# Mutations in an antibody Fv against a DUF402 domain-containing protein

The target is a DUF402 domain-containing protein from Actinomycetes: MRCYWDEDDIWFHFEVNAEGWVTRQIELQGPELTPIAAASLDEDDHRFGMTAELPVQEWEGHDPEQLTAEEFEQLWDMARRQIAARPA

The starting Fv, numbered sequentially along each chain, is: VH: EVQLVQSGAEVKKPGSSVKVSCKASGYNFSYYSMHWVRQAPGQGLEWIGEIFPAFDKTNYNQKFKDRATLTVDKSTSTAYMELSSLRSEDTAVYYCARFQKDFAGSAGFDIWGQGTLVTVSS VL: DIQMTQSPSSVSASVGDRVTITCKASQGIYKYLAWYQQKPGKSPKLLIYAASKLASGVPSRFSDSGSGTDFTLTISSLQPEDFATYFCQQVWSRGFTFGGGTKVEIK

Structure prediction before any mutation:
């Protein structure tokens, strides 16, 4: 699923498990949709950011759009590659 | 209302251990990570580690990884920090804090315990 | 770990002054920086969430700016209750590193 944060011009994309926890998260910024985060719950890597830690049943005031698994995986692969290719 | 209430001050000898408790109320304990931060007298804030009650998962500052142990008791909504092999430089106020990170990128330690003074002296 | 360098270590100011505090990260953290206020003998209090969101009940005279590595906390018109120590913290990655603090003192 995804939602937009207009103050920073960021699209947030989430993979959510059956218990409502975010397991992977993609953040794309600006009109060119530049990846800034591609985080996994089980990973500790400074390049990719962190997932949200509040389960989706606790989210207030938002109506996220659904994504297919294919849509998410395509964005995930692109974001991981672009972030990993950046200079340290 | 949301509160974190910590156990009382401790005086310890070098080489011993201390276990500080942090009781949460007013929110779902399993939904937020709990963090531990210390502050030596007149000094800044130092992150010790975190625990996720829902996953029983911990992450530690590398400096403390061999001496700190974070645990939870979900039935009492209580987090614990144990620090072993105490030295005089471990004298500090120890805080528990709840981490808020929502889907919109807002992040911070939004609720803090009152602090627990641990004094390590011979 | 990401290092956070905060300056100045202290500042003397009068009521009504504009106060600025800077914080520099050792690597880019985008906008994932939080600010805290601590009064003597008290726990730190969250002032500004990462992504520049004021915490509940925080007056509008507090603001922050910056992204990447360089960040500023501004108090637009210092009030008597604002004399305290201020800390930045990166919340981009685990480590959750704090700056060294800035003590704002009465002149």
């Amino acid at each position: 699923m995804r939602c937009y944060w207009d103050e920073d011009d960021i699209w947030f994309h989430f993979e959510v498990n059956a218990e409502g926890w975010v397991t992977r998260q993609i953040e794309l910024q600006g009109p060119e949709l530049t990846p800034i985060a591609a985080a996994s719950l089980d990973e500790d890597d400074h390049r990719f950011g962190m997932t949200a830690e509040l389960p989706v049943q606790e989210w207030e005031g938002h109506d996220p759009e659904q994504l297919t698994a294919e849509e998410f995986e395509q964005l995930w692969d692109m974001a991981r590659r672009q972030i990993a290719a950046r200079p340290a | 209302e949301v509160q974190l209430v910590q156990s009382g001050a401790e005086v310890k000898k070098p080489g011993s251990s201390v276990k500080v408790s942090c009781k949460a109320s007013g929110y779902n304990f399993s939904y937020y990570s709990m963090h531990w931060v210390r502050q030596a007298p007149g000094q800044g804030l130092e992150w010790i580690g975190e625990i996720f009650p829902a996953f029983d998962k911990t992450n530690y500052n590398q400096k403390f990884k061999d001496r700190a142990t974070l645990t939870v008791d979900k039935s009492t909504s209580t987090a614990y920090m144990e620090l072993s092999s105490l030295r005089s430089e471990d004298t500090a106020v120890y805080y528990c804090a709840r981490f808020q990170k929502d889907f919109a990128g807002s992040a911070g330690f939004d609720i803090w315990g009152q602090g627990t003074l641990v004094t390590v002296s011979s | 770990d990401i290092q956070m360098t905060q300056s100045p270590s202290s500042v003397s100011a009068s009521v009504g002054d504009r106060v600025t505090i800077t914080c520099k990260a050792s690597q880019g953290i985008y906008k994932y920086l939080a600010w805290y206020q601590q009064k003597p003998g008290k726990s730190p209090k969250l002032l500004i969430y990462a992504a520049s969101k004021l915490a509940s009940g925080v007056p509008s005279r507090f603001s922050d700016s910056g992204s990447g590595t360089d960040f500023t906390l501004t108090i637009s018109s210092l009030q008597p209750e604002d004399f305290a120590t201020y800390f930045c913290q990166q919340v981009w990655s685990r480590g959750f590193t704090f700056g060294g603090g800035t003590k704002v003192e009465i002149k």

All structures and outcomes here are computed predictions that have not been tested experimentally.

## Heavy S30K/Y31W with light Y30A/R94E

Heavy Ser30 grazes target Trp21, while heavy Tyr31 rests against target Trp21, Pro55 and Glu58. Light Tyr30 contacts target Ile36 and Arg86, and light Arg94 lies against target Asp44 and Met50 and forms a salt bridge with Glu53. Modelled with the target, this candidate is seemingly a far weaker binder than the starting design, which remains the current lead. No reliable pose emerges. Reversing a positive charge beside two target acids may contribute.

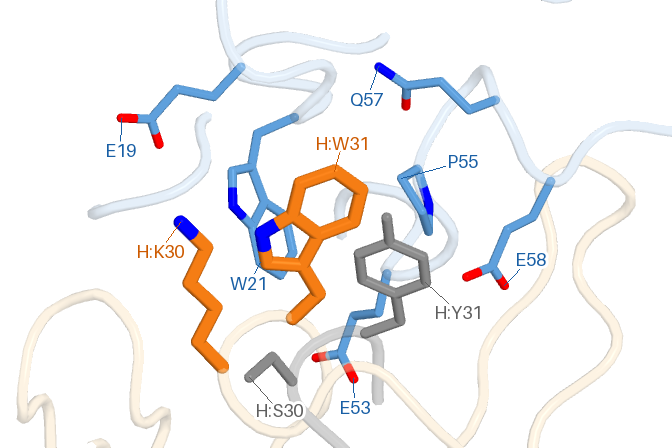
Heavy Y31W/S30K near target Trp21, Pro55 and Glu58, with old side chains gray, new ones orange and target residues blue. Throughout, dashed lines are the polar contacts of just the one model drawn; the description keeps to bonds found in a majority of the models.

## Heavy S33G/F52L/D102E/F103M

Heavy Ser33 and Phe52 meet target Glu53, heavy Asp102 grazes target Ala52, and heavy Phe103 sits among target Cys3, Phe14, Trp59 and His62. The variant behaves in the model much like the current lead. Heavy Gly33 loses the serine's hydrogen bond, but heavy Glu102 reaches target Trp59, and heavy Met103 keeps the pocket contacts and adds target Phe12. Gains and losses may cancel.

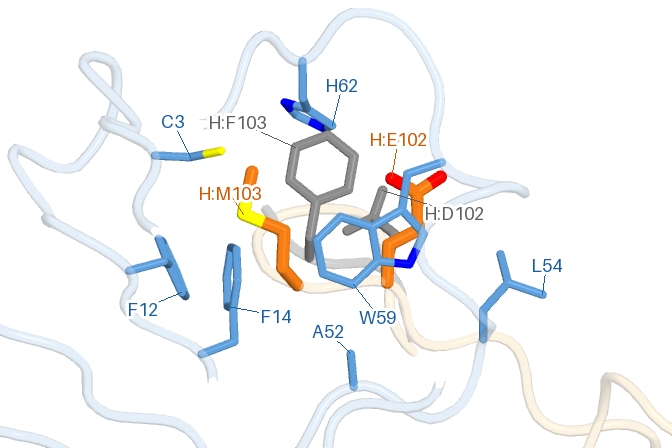
Heavy F103M/D102E with target Phe12, Phe14 and Trp59.

## Heavy F55Y

Heavy Phe55 lies against target Trp21 and Leu41. The variant's predicted affinity is maintained. Tyrosine keeps both contacts, suggesting that its hydroxyl adds little.

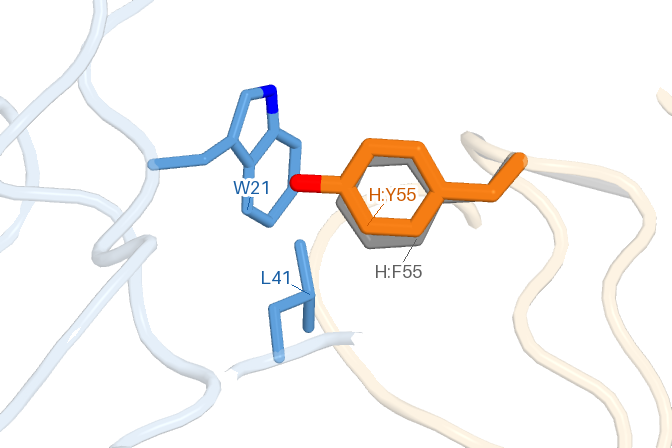
Heavy F55Y with target Trp21 and Leu41.

## Heavy S30A/Y31M with light Y30R/F96S

Heavy Ser30 and Tyr31 adjoin target Trp21, light Tyr30 hydrogen-bonds to target Arg86, and light Phe96 covers target Met50. These mutations produce far weaker predicted binding. The binder cannot be placed with confidence, possibly because light Arg30 repels target Arg86 and serine leaves target Met50 less covered.

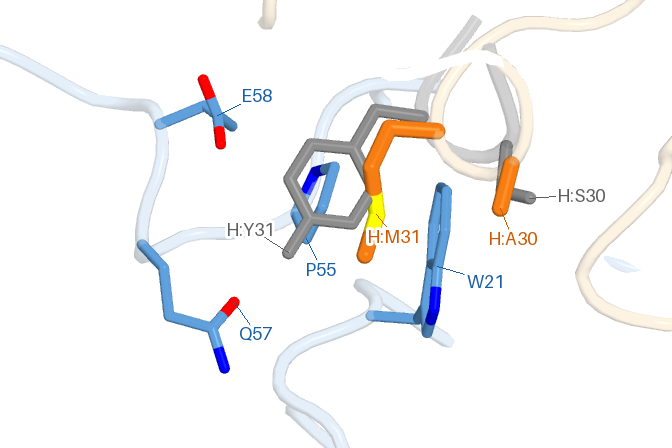
Heavy Y31M/S30A with target Trp21, Pro55 and Glu58.

## Heavy S30G/Y31K with light S93G/R94G

Heavy Ser30 and Tyr31 border target Trp21, light Ser93 touches target His46, and light Arg94 pairs with target Glu53. In the modelled complex, this candidate appears to bind far more weakly. Its pose is uncertain. The light-chain glycines remove a salt-bridging side chain and may loosen their loop.

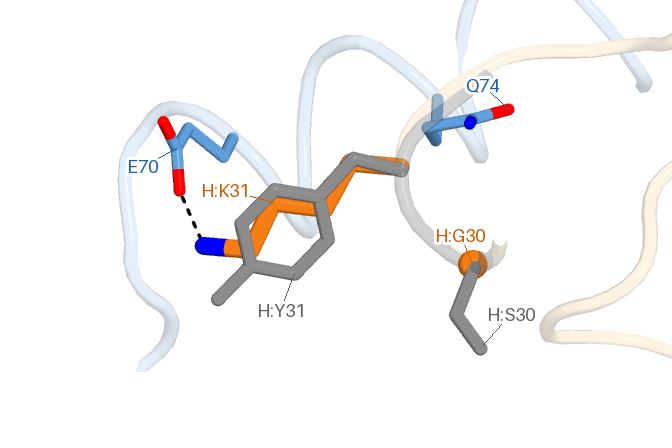
Heavy Y31K/S30G near target Glu70 and Gln74, with the old binder laid onto the new pose.

## Heavy A54F with light Y30L/V91W/R94F

Heavy Ala54 contacts target Trp21, and light Tyr30 meets target Ile36 and Arg86. Light Val91 grazes target Met50, beside the bridge from light Arg94 to target Glu53. The variant is predicted to be a severely compromised binder. No dependable pose is found; added bulk and lost polar bonds are both plausible causes.

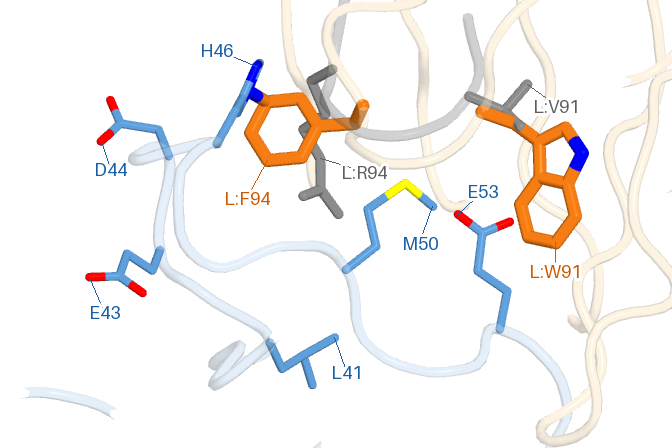
Light R94F/V91W with target Asp44, Met50 and Glu53.

## Heavy S30T

Heavy Ser30 only brushes target Trp21. Computed affinity is essentially unchanged. Threonine is equally peripheral, which probably explains why its extra methyl matters little.

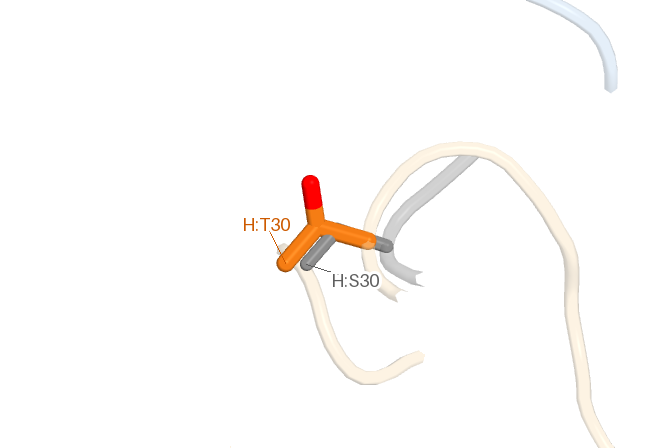
Heavy S30T, with no target residue close enough to draw.

## Heavy F52L

Heavy Phe52 rests against target Glu53. The mutation leaves predicted binding about the same. Leucine scarcely reaches the glutamate, so the ring's contact with this acidic residue seems dispensable.

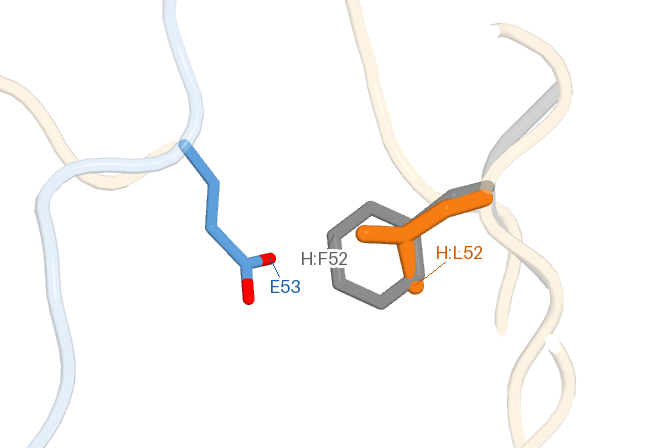
Heavy F52L with target Glu53.

## Heavy Y32N/F103M with light Y30L/S93K

Heavy Tyr32 touches target Leu54, and heavy Phe103 fills the pocket at target Phe14. Light Tyr30 meets target Ile36 and Arg86, and light Ser93 meets target His46. As modelled, the candidate is seemingly a far weaker binder. It has no trustworthy pose. Heavy F103M is tolerated in an earlier combination, so suspicion falls more on the lost tyrosines or the new lysine.

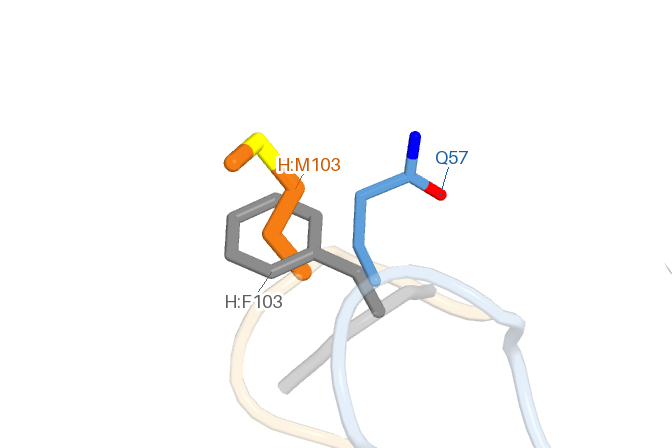
Heavy F103M near target Gln57, with the old binder laid onto the new pose.

## Heavy Y32A/F52K/K101Y/A104I

Heavy Tyr32, Phe52 and Ala104 touch target Leu54, Glu53 and Trp5, respectively. Heavy Lys101 runs along target Met50 to Ala52 and pairs backbone to backbone with target Glu53. The variant behaves as a compromised binder in the prediction. Heavy Lys52 gains a salt bridge to target Glu53, but heavy Tyr101 lacks the backbone bond, heavy Ala32 loses target Leu54, and light Trp92 loses target Ala37 and His46. These losses may outweigh the new charge pair.

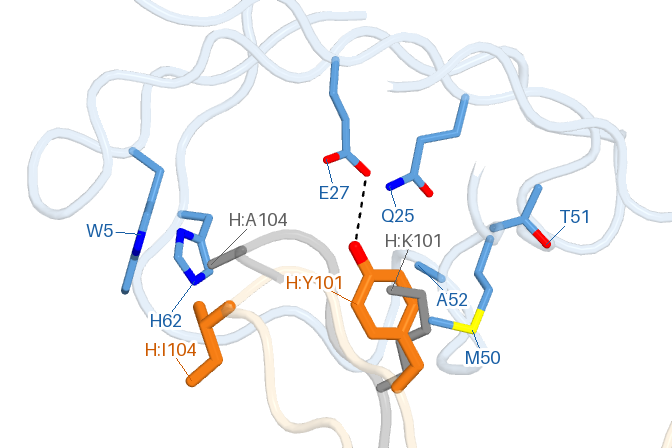
Heavy K101Y/A104I with target Trp5, Thr51 and Ala52.

## Heavy S30T/Y31N with light K31R/Y32N

Heavy Ser30 skims target Trp21, and heavy Tyr31 contacts target Trp21, Pro55 and Glu58. Light Lys31 pairs with target Asp8, and light Tyr32 hydrogen-bonds to target Glu27. Predicted affinity increases, and this candidate becomes the current lead. Heavy Asn31 adds a hydrogen bond to target Glu58, while light Arg31 both packs against and forms a salt bridge with target Asp8. These polar matches may compensate for light Asn32, which makes no steady contact.

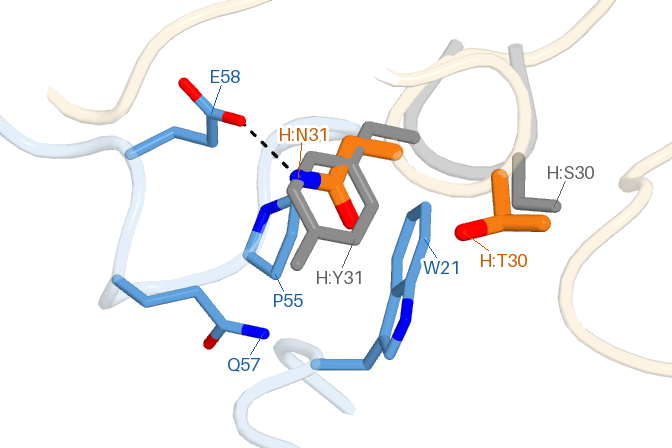
Heavy Y31N/S30T with target Trp21, Pro55 and Glu58.

## Heavy T30L/F55S/A104L with light Q27R

Heavy Thr30 grazes target Trp21, heavy Phe55 covers target Trp21 and Leu41, and heavy Ala104 touches target Trp5. Light Gln27 bonds to the backbone of target His46. The result is far weaker predicted binding. The pose shifts, heavy Ser55 loses contact, and heavy Leu104 extends to target Phe12 and His62, while light Arg27 still engages target His46. Lost hydrophobic cover or crowding by heavy Leu104 could be responsible.

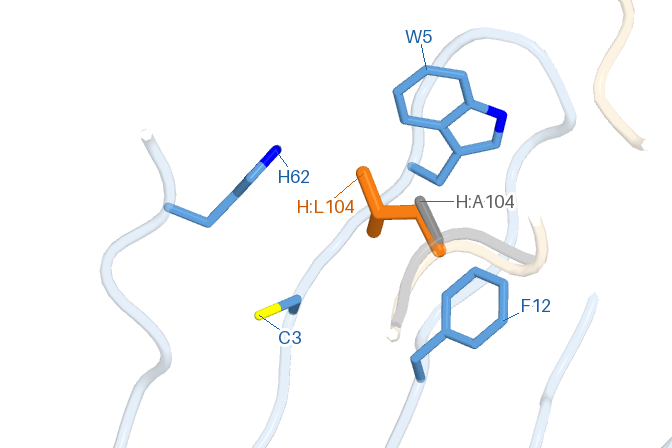
Heavy A104L with target Trp5, Phe12 and His62.

## Heavy F103M/A104I with light W92M/R94K

Heavy Phe103 and Ala104 face the target's aromatic patch, including Phe14 and Trp5. Light Trp92 spans target Ala37, Phe48 and Gly49 and bonds to the backbone of target His46; light Arg94 pairs with target Glu53. In complex, the modelled variant appears a weaker binder. The other new residues keep their predecessors' partners, but light Met92 touches only target Arg47, making the missing indole the likeliest cause.

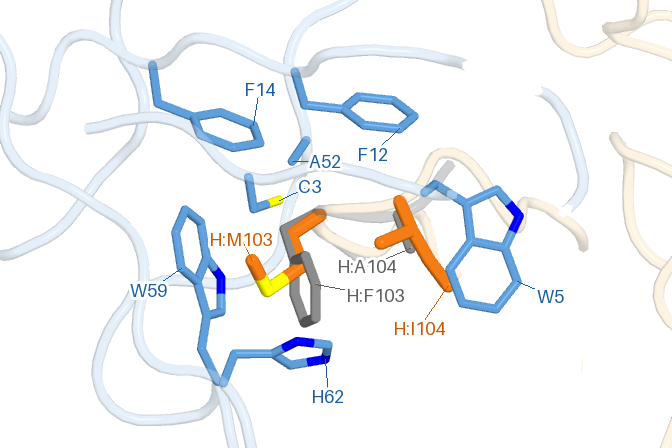
Heavy F103M/A104I with target Trp5, Phe12, Phe14 and Trp59.

## Heavy N31V/F55I/F103W with light R31H

Heavy Asn31 bonds to target Glu58, heavy Phe55 covers target Trp21 and Leu41, heavy Phe103 occupies the aromatic pocket, and light Arg31 pairs with target Asp8. The variant is predicted to bind about as well as the current lead, which is retained. Heavy Trp103 contacts more of the pocket and bonds to the backbone of target Glu60, perhaps offsetting diminished contacts at the other mutated positions.

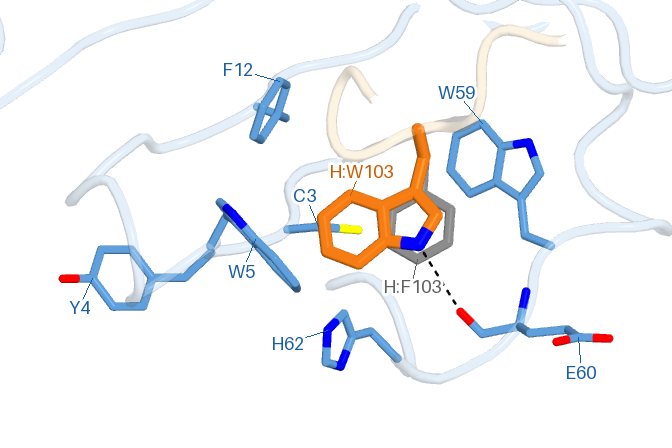
Heavy F103W with target Trp5, Phe12, Trp59 and Glu60.

## Heavy G105P

Heavy Gly105 scarcely reaches target Phe12. Computed affinity decreases. Proline gains contact with target Trp5, but heavy Asn31, Tyr32 and Ser33 lose their respective contacts with target Pro55, Leu54 and Glu53. A stiffer loop may seat the neighbouring loop less well in this background.

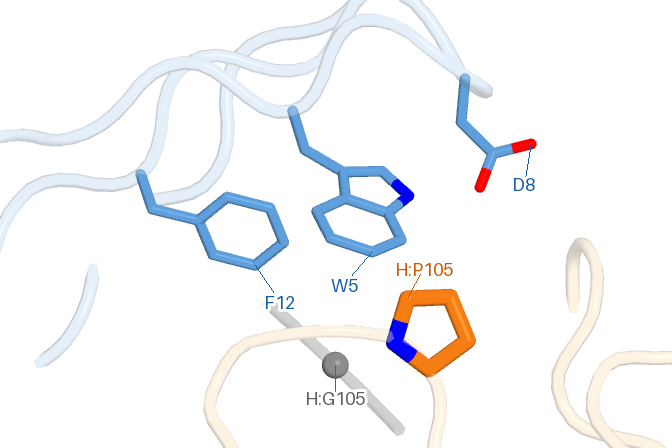
Heavy G105P with target Trp5, Asp8 and Phe12.

## Heavy F52R/K101Y/G105P with light N32Y

Heavy Phe52 contacts target Trp21 and Glu53, heavy Lys101 follows target Met50 to Glu53, and heavy Gly105 grazes target Phe12. Light Asn32 has no steady partner. Together the mutations produce tighter predicted binding, and the candidate becomes the current lead.

Heavy Arg52 bonds to the backbone of target Glu53. Heavy Tyr101 hydrogen-bonds to target Gln25 and the Met50 backbone, and its main chain pairs with target Glu53 and Leu54. Heavy Pro105 rests on target Phe12, and the restored light Tyr32 regains target Glu27. Since G105P alone and K101Y in another combination lower predicted affinity, the gain probably depends on how these residues fit together.

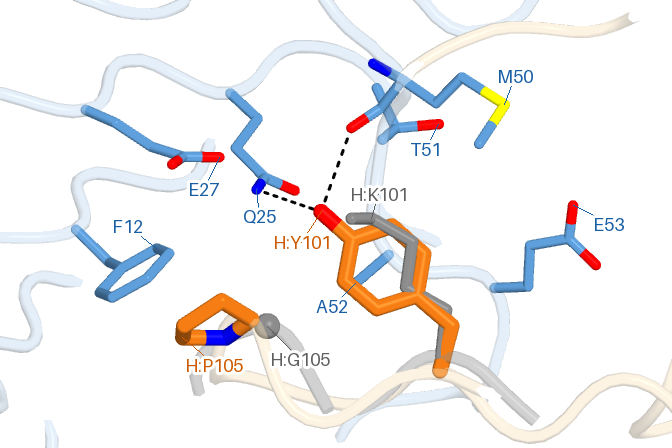
Heavy K101Y/G105P with target Phe12, Gln25, Met50 and Glu53.

## Heavy F55M/K57L with light Y30M/W92Y

Heavy Phe55 covers target Trp21 and Leu41, and heavy Lys57 brushes target Asp42. Light Tyr30 meets target Ile36, and light Trp92 spans target Ala37, Phe48 and Gly49. The modelled candidate is seemingly a far weaker binder. Both methionines preserve the packing, but light Tyr92 trades target Ala37 and Phe48 for new backbone hydrogen bonds, and light Arg94 loses target Met50 and Glu53. The smaller ring may unsettle this light-chain loop.

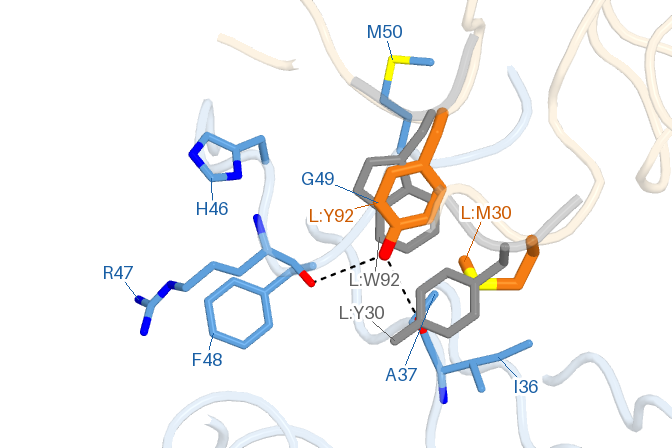
Light W92Y/Y30M with target Ile36, Arg47 and Gly49.

## Heavy A104P

In the current lead, heavy Ala104 only skims target Phe12. The variant behaves as an improved binder in the model and is carried forward. Heavy Pro104 lies against target Trp5, heavy Phe103 gains target Phe12, and light Gln27 bonds to the backbone of target His46. Consecutive prolines may hold the loop in a shape suited to the aromatic patch.

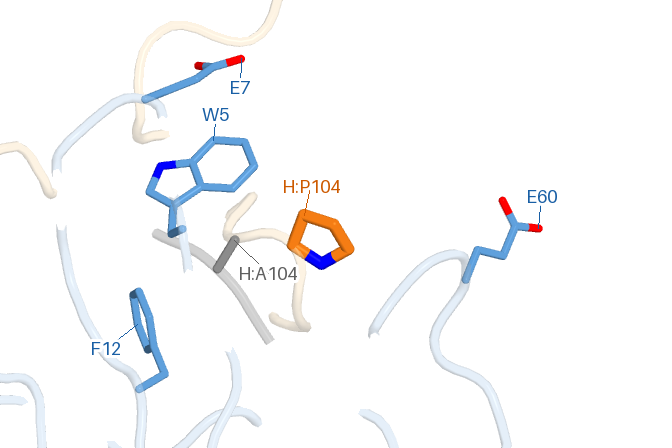
Heavy A104P with target Trp5 and Phe12.

## Heavy S30T/Y31N/F52R/K101Y/A104P/G105P with light K31R

The best design overall carries these mutations and is predicted to bind far better than the start, with a confidently modelled interface: VH: EVQLVQSGAEVKKPGSSVKVSCKASGYNFTNYSMHWVRQAPGQGLEWIGEIRPAFDKTNYNQKFKDRATLTVDKSTSTAYMELSSLRSEDTAVYYCARFQYDFPPSAGFDIWGQGTLVTVSS VL: DIQMTQSPSSVSASVGDRVTITCKASQGIYRYLAWYQQKPGKSPKLLIYAASKLASGVPSRFSDSGSGTDFTLTISSLQPEDFATYFCQQVWSRGFTFGGGTKVEIK

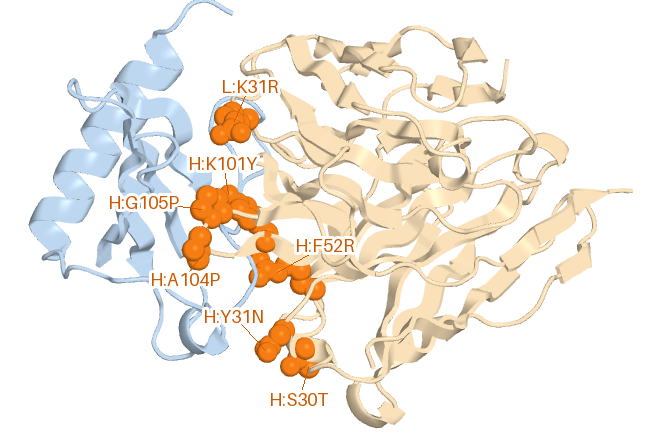
The final complex, with the target pale blue, the binder pale orange and side chains that differ from the start as orange spheres.

## What the predictions favor

The predictions favor a hydrophobic heavy-chain loop against target Trp5, Phe12, Phe14 and Trp59. Heavy position 103 suits a large nonpolar side chain: phenylalanine is retained, and methionine and tryptophan are tolerated in some combinations. Proline at heavy 104, next to heavy Pro105, is the only gain isolated by a single mutation.

Along target Met50 to Leu54, they favor backbone hydrogen bonds from heavy Tyr101 and Arg52, with heavy Tyr32 against target Leu54 and light Arg94 pairing with target Glu53. Light Trp92 and Tyr30 supply broad aromatic surfaces around target Ile36, Ala37 and Phe48. At the edges, the preferred design keeps a hydrophobic heavy residue 55 near target Trp21, a compact heavy Asn31 near target Pro55, and a positive light residue 31 facing target Asp8.

The predictions argue against replacing light Tyr30, Trp92 or Arg94, or heavy Tyr32, and against leucine or isoleucine at heavy 104. Every candidate with such a change has lower predicted affinity, although each also carries other mutations. Heavy Pro105 is favored only alongside its accompanying changes.